# Shaping a minibinder for a rhodanese-like protein

The target is a rhodanese-like domain-containing protein from Hydrotalea sp.

Target sequence: MKTFFLSGAIVIDVRTNTTYQKAHANGTTNIPFEQLKNAIPVLLQINRVYILVCETGASSSIAVNILRAAGIEAYNGGCWQQLNELLFC

Starting binder sequence: QKKYLSREEIRELFSKLREAANKIKDKEIRSAATIFITIIANQARPYPKNPELVDLVDAFRNFLKSKGVDDPEIDKLLKELREAFRRQREQ

Backbone model:
Amino acid sequence: MKTFFLSGAIVIDVRTNTTYQKAHANGTTNIPFEQLKNAIPVLLQINRVYILVCETGASSSIAVNILRAAGIEAYNGGCWQQLNELLFC
Amino acid sequence: QKKYLSREEIRELFSKLREAANKIKDKEIRSAATIFITIIANQARPYPKNPELVDLVDAFRNFLKSKGVDDPEIDKLLKELREAFRRQREQ
């Protein structure tokens, strides 16, 4: 996980916009889970490795499967708070 | 020397870019453009010298071209952002 972040992986937070605005890890992008399929053409164009986070890791696990089915390299980063502590401590 | 934009000037470029992108008529293209802009802004905020920011701007320009979007204001704003990020990378 840390290696992907150091190599320029993009972290996507799939929580609702309301929850994201209250608190989130710096440098992440909010794409609420319901909007993820609309983002696929954008994520393909950027052509980077993506790390998905959410509150507990459950929604991000499903989000990873959606992205991988579209040919996008993606990994489950789990809980956004734990990822933030691992990357910025 | 005003070759380097301030943090506030870059924030204004993103605001203008979002306004211009909101005028895109096709709902699907407009939504994708907004997501693209958000990704670029969030990559720039913590790491303004991130060497990949120029590549992200180029990817966005190419995406819009591939969708038939040829908006002079968007083109101008993307060129300004691209130049700003290029100069920061070379510091």

All structures here are computer models, and their effects on binding are predicted rather than measured.

## The nonpolar face of helix 2

Q: Trial 1 makes Phe36Tyr/Leu56Gln in the starting binder, the first baseline. Phe36 rests on target Val42, Gln45 and Ile46, and Leu56 on Ile46. Would the pair tighten or loosen the predicted grip?

A: Loosen it greatly. The model finds no reliable placement for the binder. Added polarity may be unwelcome beside this greasy patch, but neither substitution can be singled out.

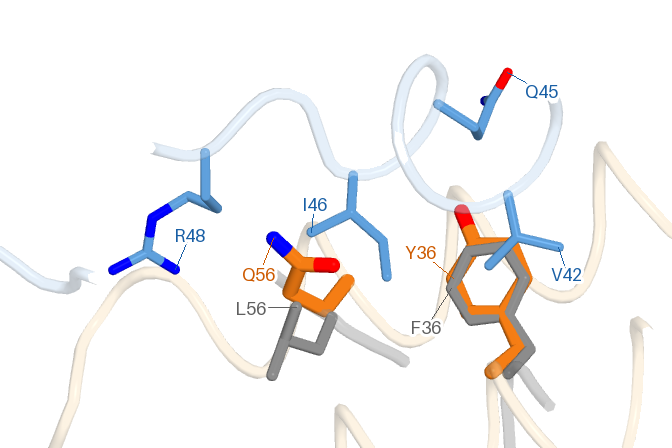
Phe36Tyr/Leu56Gln near target Val42, Gln45, Ile46 and Arg48, with old side chains gray, new ones orange and target residues blue. Each close-up shows one of several predicted models, with close polar atoms joined by dashes; the text follows the consensus of the predictions, so the two can differ.

Q: Trial 2 is Ile39Tyr. Binder Ile39 lies against target Thr29 and Ile46. Does the variant retain less predicted affinity than the baseline?

A: Yes, far less. Again the binding arrangement is uncertain. A tyrosine ring may be too bulky for the space isoleucine fills.

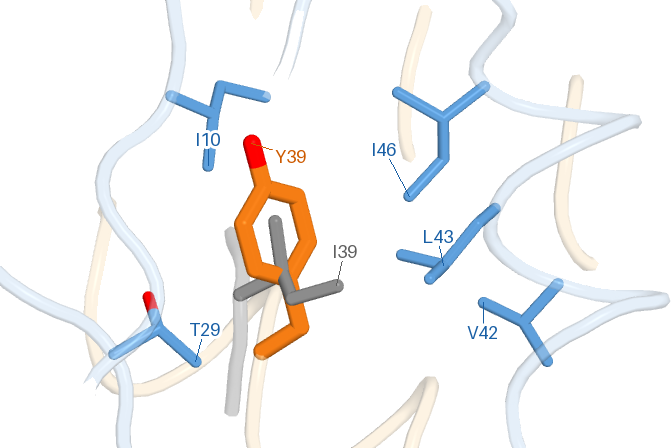
Ile39Tyr with target Ile10, Thr29, Val42, Leu43 and Ile46.

Q: Trial 3, Phe36Ile, replaces only the ring that meets target Val42, Gln45 and Ile46. Is it expected to bind worse?

A: Yes, much worse. No dependable complex emerges to show why. Isoleucine is also hydrophobic, so its branched shape may be the difficulty.

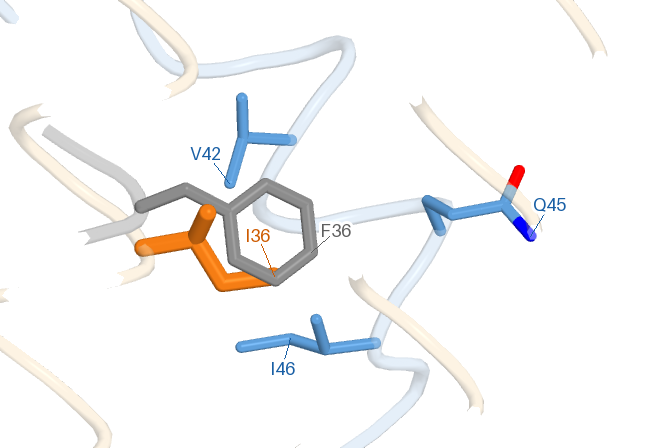
Phe36Ile beside target Val42, Gln45 and Ile46.

Q: Trial 4 is Ile35Leu. Binder Ile35 touches target Ile31 and Ala39. Would this tighten or loosen the modelled grip?

A: Tighten it greatly, and this variant becomes the baseline. Leu35 keeps those contacts and also reaches target Val42. Leucine branches farther from the backbone, which probably fits this nonpolar surface better and favors the helix.

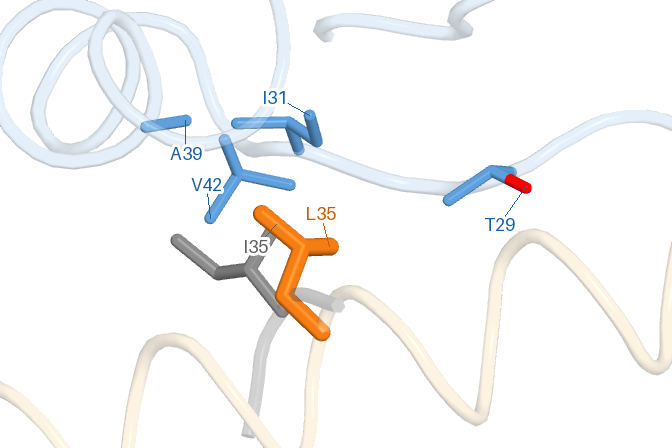
Ile35Leu with target Thr29, Ile31, Ala39 and Val42.

## The ends of helix 2 and the adjoining loop

Q: Trial 5 is Gln43Met/Asn50Leu. Binder Gln43 leans on target Ile10, while Asn50 has no lasting contact. Does the variant retain less computed affinity?

A: Yes, less. Met43 only grazes target Ile10 and Gly27, and Leu50 stays unengaged. Binder Pro46 picks up target Asn26, but Ile39 loses target Ile46, Asn42 stops packing against target Thr28, and Glu52 loses its salt bridge to target Arg48. The binder may sit differently overall.

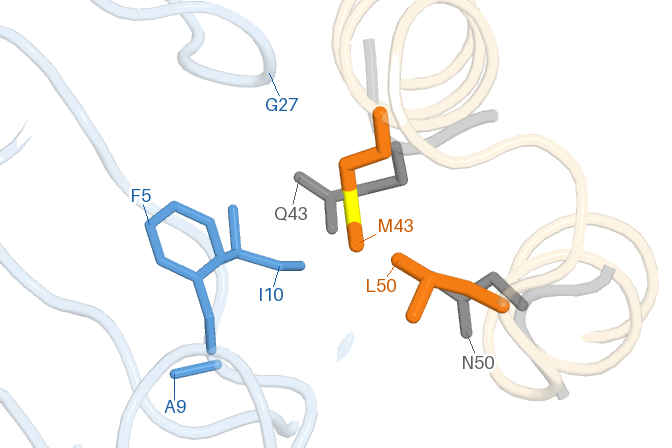
Gln43Met/Asn50Leu, shown with target Phe5, Ala9, Ile10 and Gly27.

Q: Trial 6 is Ala32His/Thr38Asp. Binder Ala32 just brushes target Val42, as Thr38 does target Thr29. Is the variant predicted to bind worse?

A: No, better, and both substitutions join Leu35 in the baseline. His32 hydrogen-bonds to the backbone of target Asn38 and packs against Pro41 and Val42. Binder Asp38 remains marginal, while Asn42 gains target Gly27. Histidine's polar ring plausibly fills unused space, though neither substitution is tested alone.

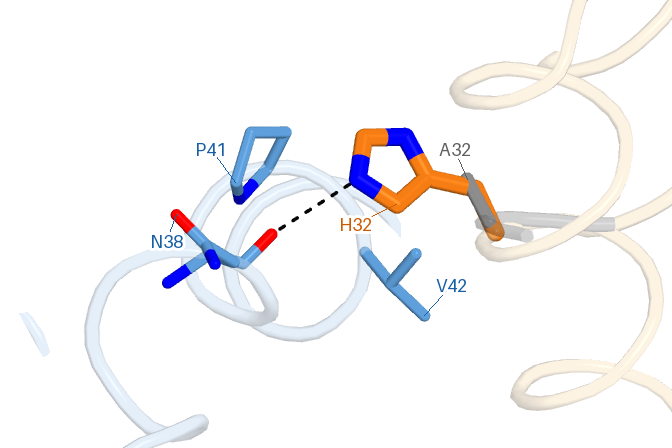
Ala32His next to target Asn38, Pro41 and Val42.

Q: Trial 7 is Gln43Tyr/Arg45Ala. Binder Gln43 contacts target Ile10, and Arg45 hydrogen-bonds to target Asn26. Would the predicted grip tighten or loosen?

A: Loosen. Tyr43 packs against target Gly8 and Ile10 and hydrogen-bonds to the Gly8 backbone, while Ala45 hardly reaches Asn26. Losing arginine's hydrogen bond could matter, but the tyrosine could also be responsible.

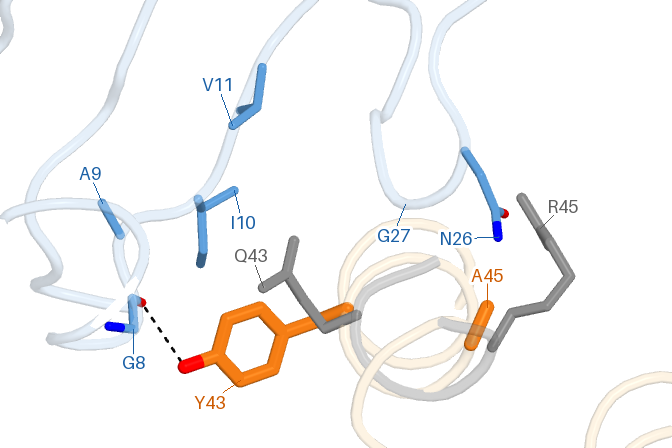
Gln43Tyr/Arg45Ala with target Gly8, Ile10, Asn26 and Gly27.

## Helix 2 and its flanking contacts

Q: Trial 8 is Leu35Glu/Tyr47Phe. Binder Leu35 covers target Ile31, Ala39 and Val42, and Tyr47 touches target Phe5. Does the variant retain less predicted affinity?

A: Yes, much less. Glu35 misses Val42, and binder Asn42 loses target Gly27, although Phe47 keeps Phe5 and adds target Lys2. Putting a charge against nonpolar side chains is the likelier cost.

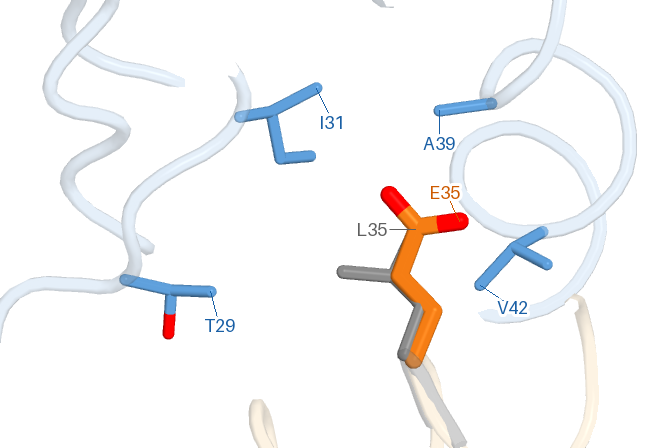
Leu35Glu with target Thr29, Ile31, Ala39 and Val42.

Q: Trial 9 is Leu35Ile/Leu56Ser. Binder Leu35 spans target Ile31, Ala39 and Val42, while Leu56 now only skims target Ile10 and Ile46. Is the variant expected to bind worse?

A: Yes, far worse. Ile35 loses Ile31. Ser56 hydrogen-bonds to target Arg48, binder Glu52 adds contacts there, and Ala59 settles against target Gln45. These gains apparently cannot offset the poorer fit of isoleucine, suggested by trial 4, and any cost of removing Leu56.

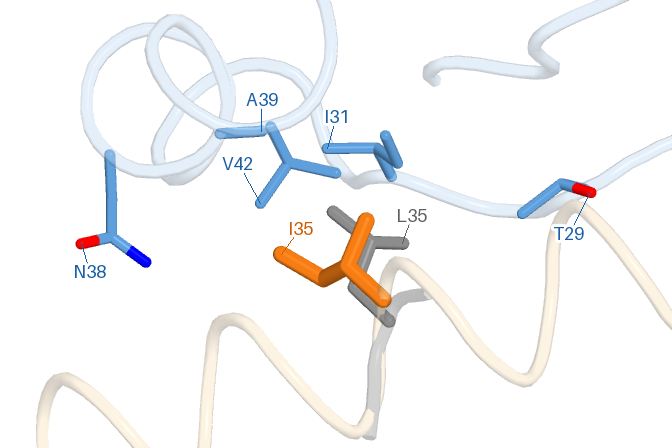
Leu35Ile among target Thr29, Ile31, Asn38, Ala39 and Val42.

Q: Trial 10 makes Gln43Tyr alone, replacing the glutamine that rests on target Ile10. Would it tighten or loosen the computed grip?

A: Loosen it. Tyr43 packs against target Phe5, Gly8 and Ile10 and hydrogen-bonds to the Phe5 and Gly8 backbones. Binder Arg45 adds packing with target Asn26, and Tyr47 with target Lys2. These contacts do not explain the decline, but tyrosine alone could account for trial 7.

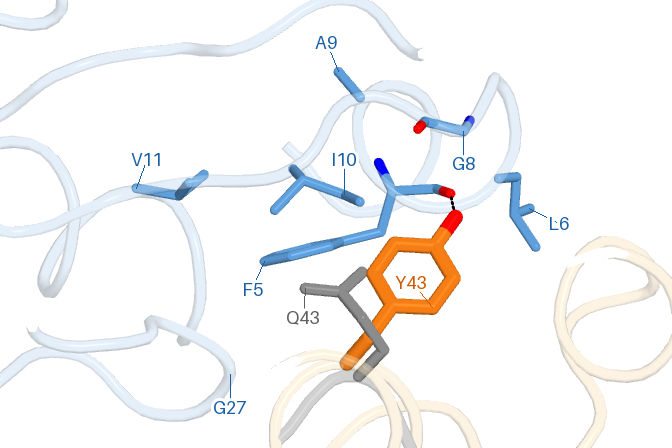
Gln43Tyr near target Phe5, Gly8, Ala9 and Ile10.

## Helix 3 and its neighbors across the interface

Q: Trial 11 is Ala59Gln. Binder Ala59 makes only glancing contact with target Gln45. Does the variant retain less predicted affinity?

A: No, about the same, so the baseline keeps alanine. Gln59 hydrogen-bonds to target Arg48 and the backbones of Gln45 and Ile46. These bonds may merely replace ones made with water.

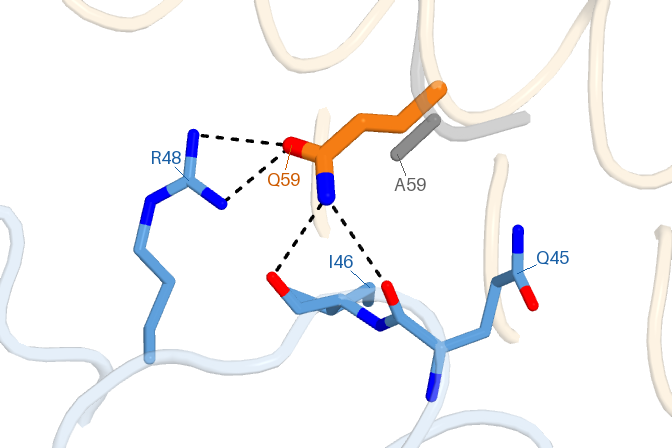
Ala59Gln facing target Gln45, Ile46 and Arg48.

Q: Trial 12 is Ile39Val/Leu56Glu. Binder Ile39 sits against target Ile10, Thr29 and Ile46, and Leu56 lightly touches Ile10 and Ile46. Is the variant predicted to bind worse?

A: Yes, by a wide margin. Val39 keeps the same partners, and Glu56 forms a salt bridge with target Arg48. Binder Gln43 gains a hydrogen bond to the target Gly27 backbone, while Asn42 loses Gly27. Valine may underfill its site, or losing Leu56 may disturb the binder's own packing.

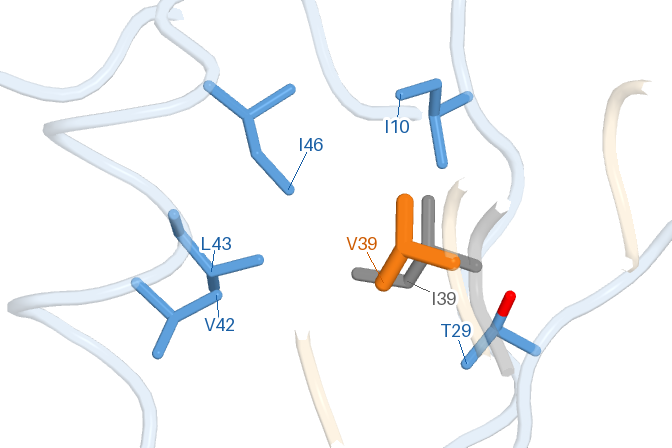
Ile39Val with target Ile10, Thr29, Val42, Leu43 and Ile46.

Q: Trial 13 is Leu35His/Phe36Met. Binder Leu35 meets target Ile31, Ala39 and Val42, and Phe36 meets Val42, Gln45 and Ile46. Would the modelled grip tighten or loosen?

A: Loosen. Met36 keeps the ring's partners and binder Ala59 gains a backbone hydrogen bond to target Gln45, but His35 loses Ala39. A polar ring probably suits that patch less than leucine, though methionine may contribute.

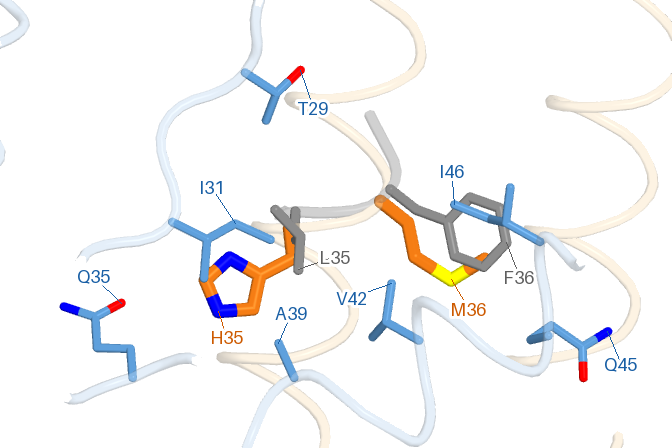
Leu35His/Phe36Met with target Ile31, Ala39, Val42, Gln45 and Ile46.

Q: Trial 14 is Pro46Glu/Ala59Glu. Binder Pro46 lies on target Gly27, and Ala59 brushes target Gln45. Does the variant retain less computed affinity?

A: Yes, less. Glu46 touches target Asn26 and Gly27, and Glu59 pairs with target Arg48, but binder Asn42 no longer packs against Gly27 or Thr28. Removing the rigid proline may unsettle this end of helix 2.

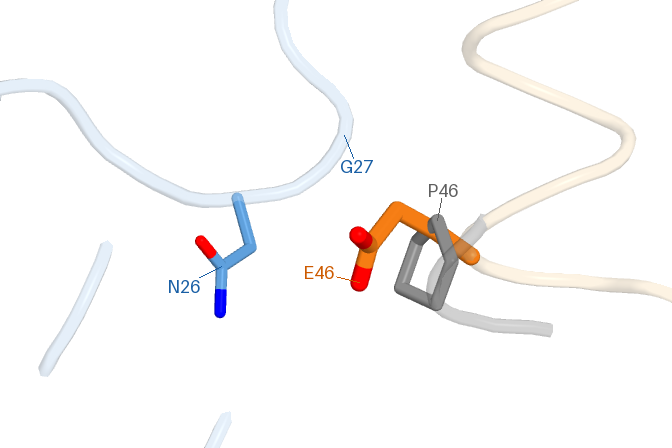
Pro46Glu beside target Asn26 and Gly27.

Q: Trial 15 is Phe36Ser/Asp55Ser. Binder Phe36 covers target Val42, Gln45 and Ile46, and Asp55 forms a salt bridge with target Arg48. Is the variant expected to bind worse?

A: No, about equally, and the baseline stands. Ser36 scarcely reaches Val42 and Ile46, while Ser55 hydrogen-bonds to Arg48. Binder His32 loses target Asn38 and Pro41, but binder Gln43, Tyr47 and Glu52 gain target Ala9, Lys2 and Gly8, respectively. A shift may compensate, so Phe36 seems dispensable in this setting.

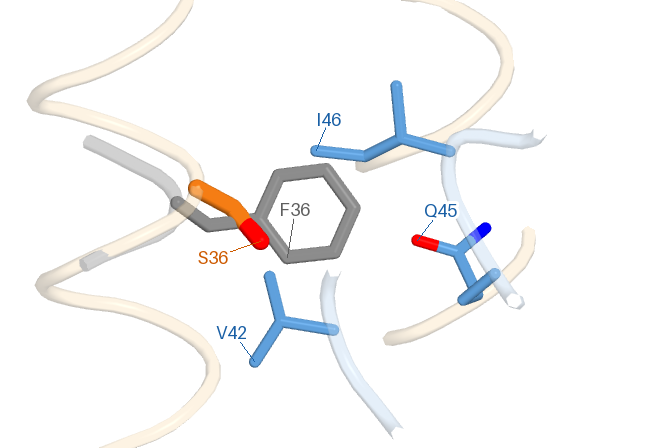
Phe36Ser with target Val42, Gln45 and Ile46.

Q: Trial 16 is Ala59Ser/Phe63Ser. Binder Phe63 presses on target Gln45, which Ala59 only grazes. Would the predicted grip tighten or loosen?

A: Loosen sharply. Both serines keep similar contacts with Gln45, so the partners offer no explanation. Phe63 may provide buried surface or support the binder's fold.

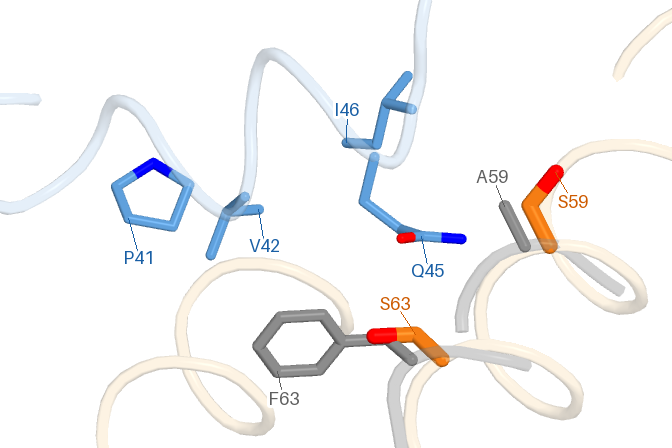
Ala59Ser/Phe63Ser near target Pro41, Val42, Gln45 and Ile46.

## Where helix 2 meets the target loop

Q: Trial 17 is Leu35Ile/Asn42His. Binder Leu35 touches target Ile31, Ala39 and Val42. Asn42 packs against target Gly27 and Thr28 and hydrogen-bonds to Thr29 and the Thr28 backbone. Does the variant retain less predicted affinity?

A: Yes, less. Ile35 loses Ile31, and His42 keeps only its Thr28 contacts, while binder Ser31 gains a hydrogen bond to target Asn38. Returning to isoleucine could explain the drop by itself, leaving histidine's effect unclear.

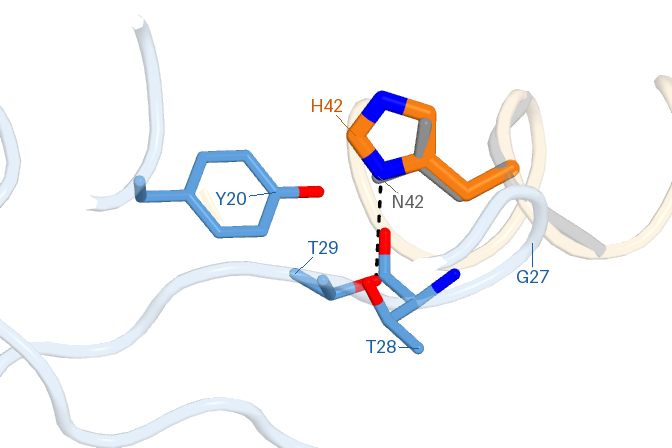
Asn42His with target Tyr20, Gly27, Thr28 and Thr29.

## The whole interface

The best design comes from trial 6 and carries Ala32His/Ile35Leu/Thr38Asp. It is predicted to bind far better than the start, with a confidently modelled interface.

Final binder sequence: QKKYLSREEIRELFSKLREAANKIKDKEIRSHATLFIDIIANQARPYPKNPELVDLVDAFRNFLKSKGVDDPEIDKLLKELREAFRRQREQ

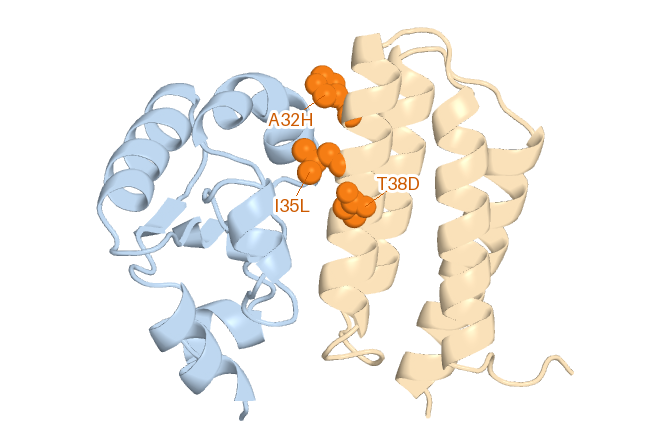
The final complex, with the target pale blue, the binder pale orange and side chains that differ from the start as orange spheres.

The predictions favor a closely fitted nonpolar center: binder Leu35 against target Ile31, Ala39 and Val42, and Ile39 against target Ile10, Thr29 and Ile46. Phe36 adds cover, although serine is tolerated there together with Ser55. Leu56 and Phe63 appear worth keeping hydrophobic, with the caveat that neither is changed alone.

Around that center, the models favor binder His32, introduced with Asp38, reaching the target Asn38 backbone. The best design also keeps binder Asn42, Gln43, Arg45 and Pro46 along target Ile10 and the Asn26 to Thr29 loop, Tyr47 on target Phe5, and acidic Glu52 and Asp55 facing target Arg48.

The predictions argue against isoleucine at binder position 35 or 36, tyrosine at 39 or 43, and probably polar side chains at 35 or 56. New bonds to target Arg48 bring no predicted gain in these variants, so shape and nonpolar fit deserve attention first.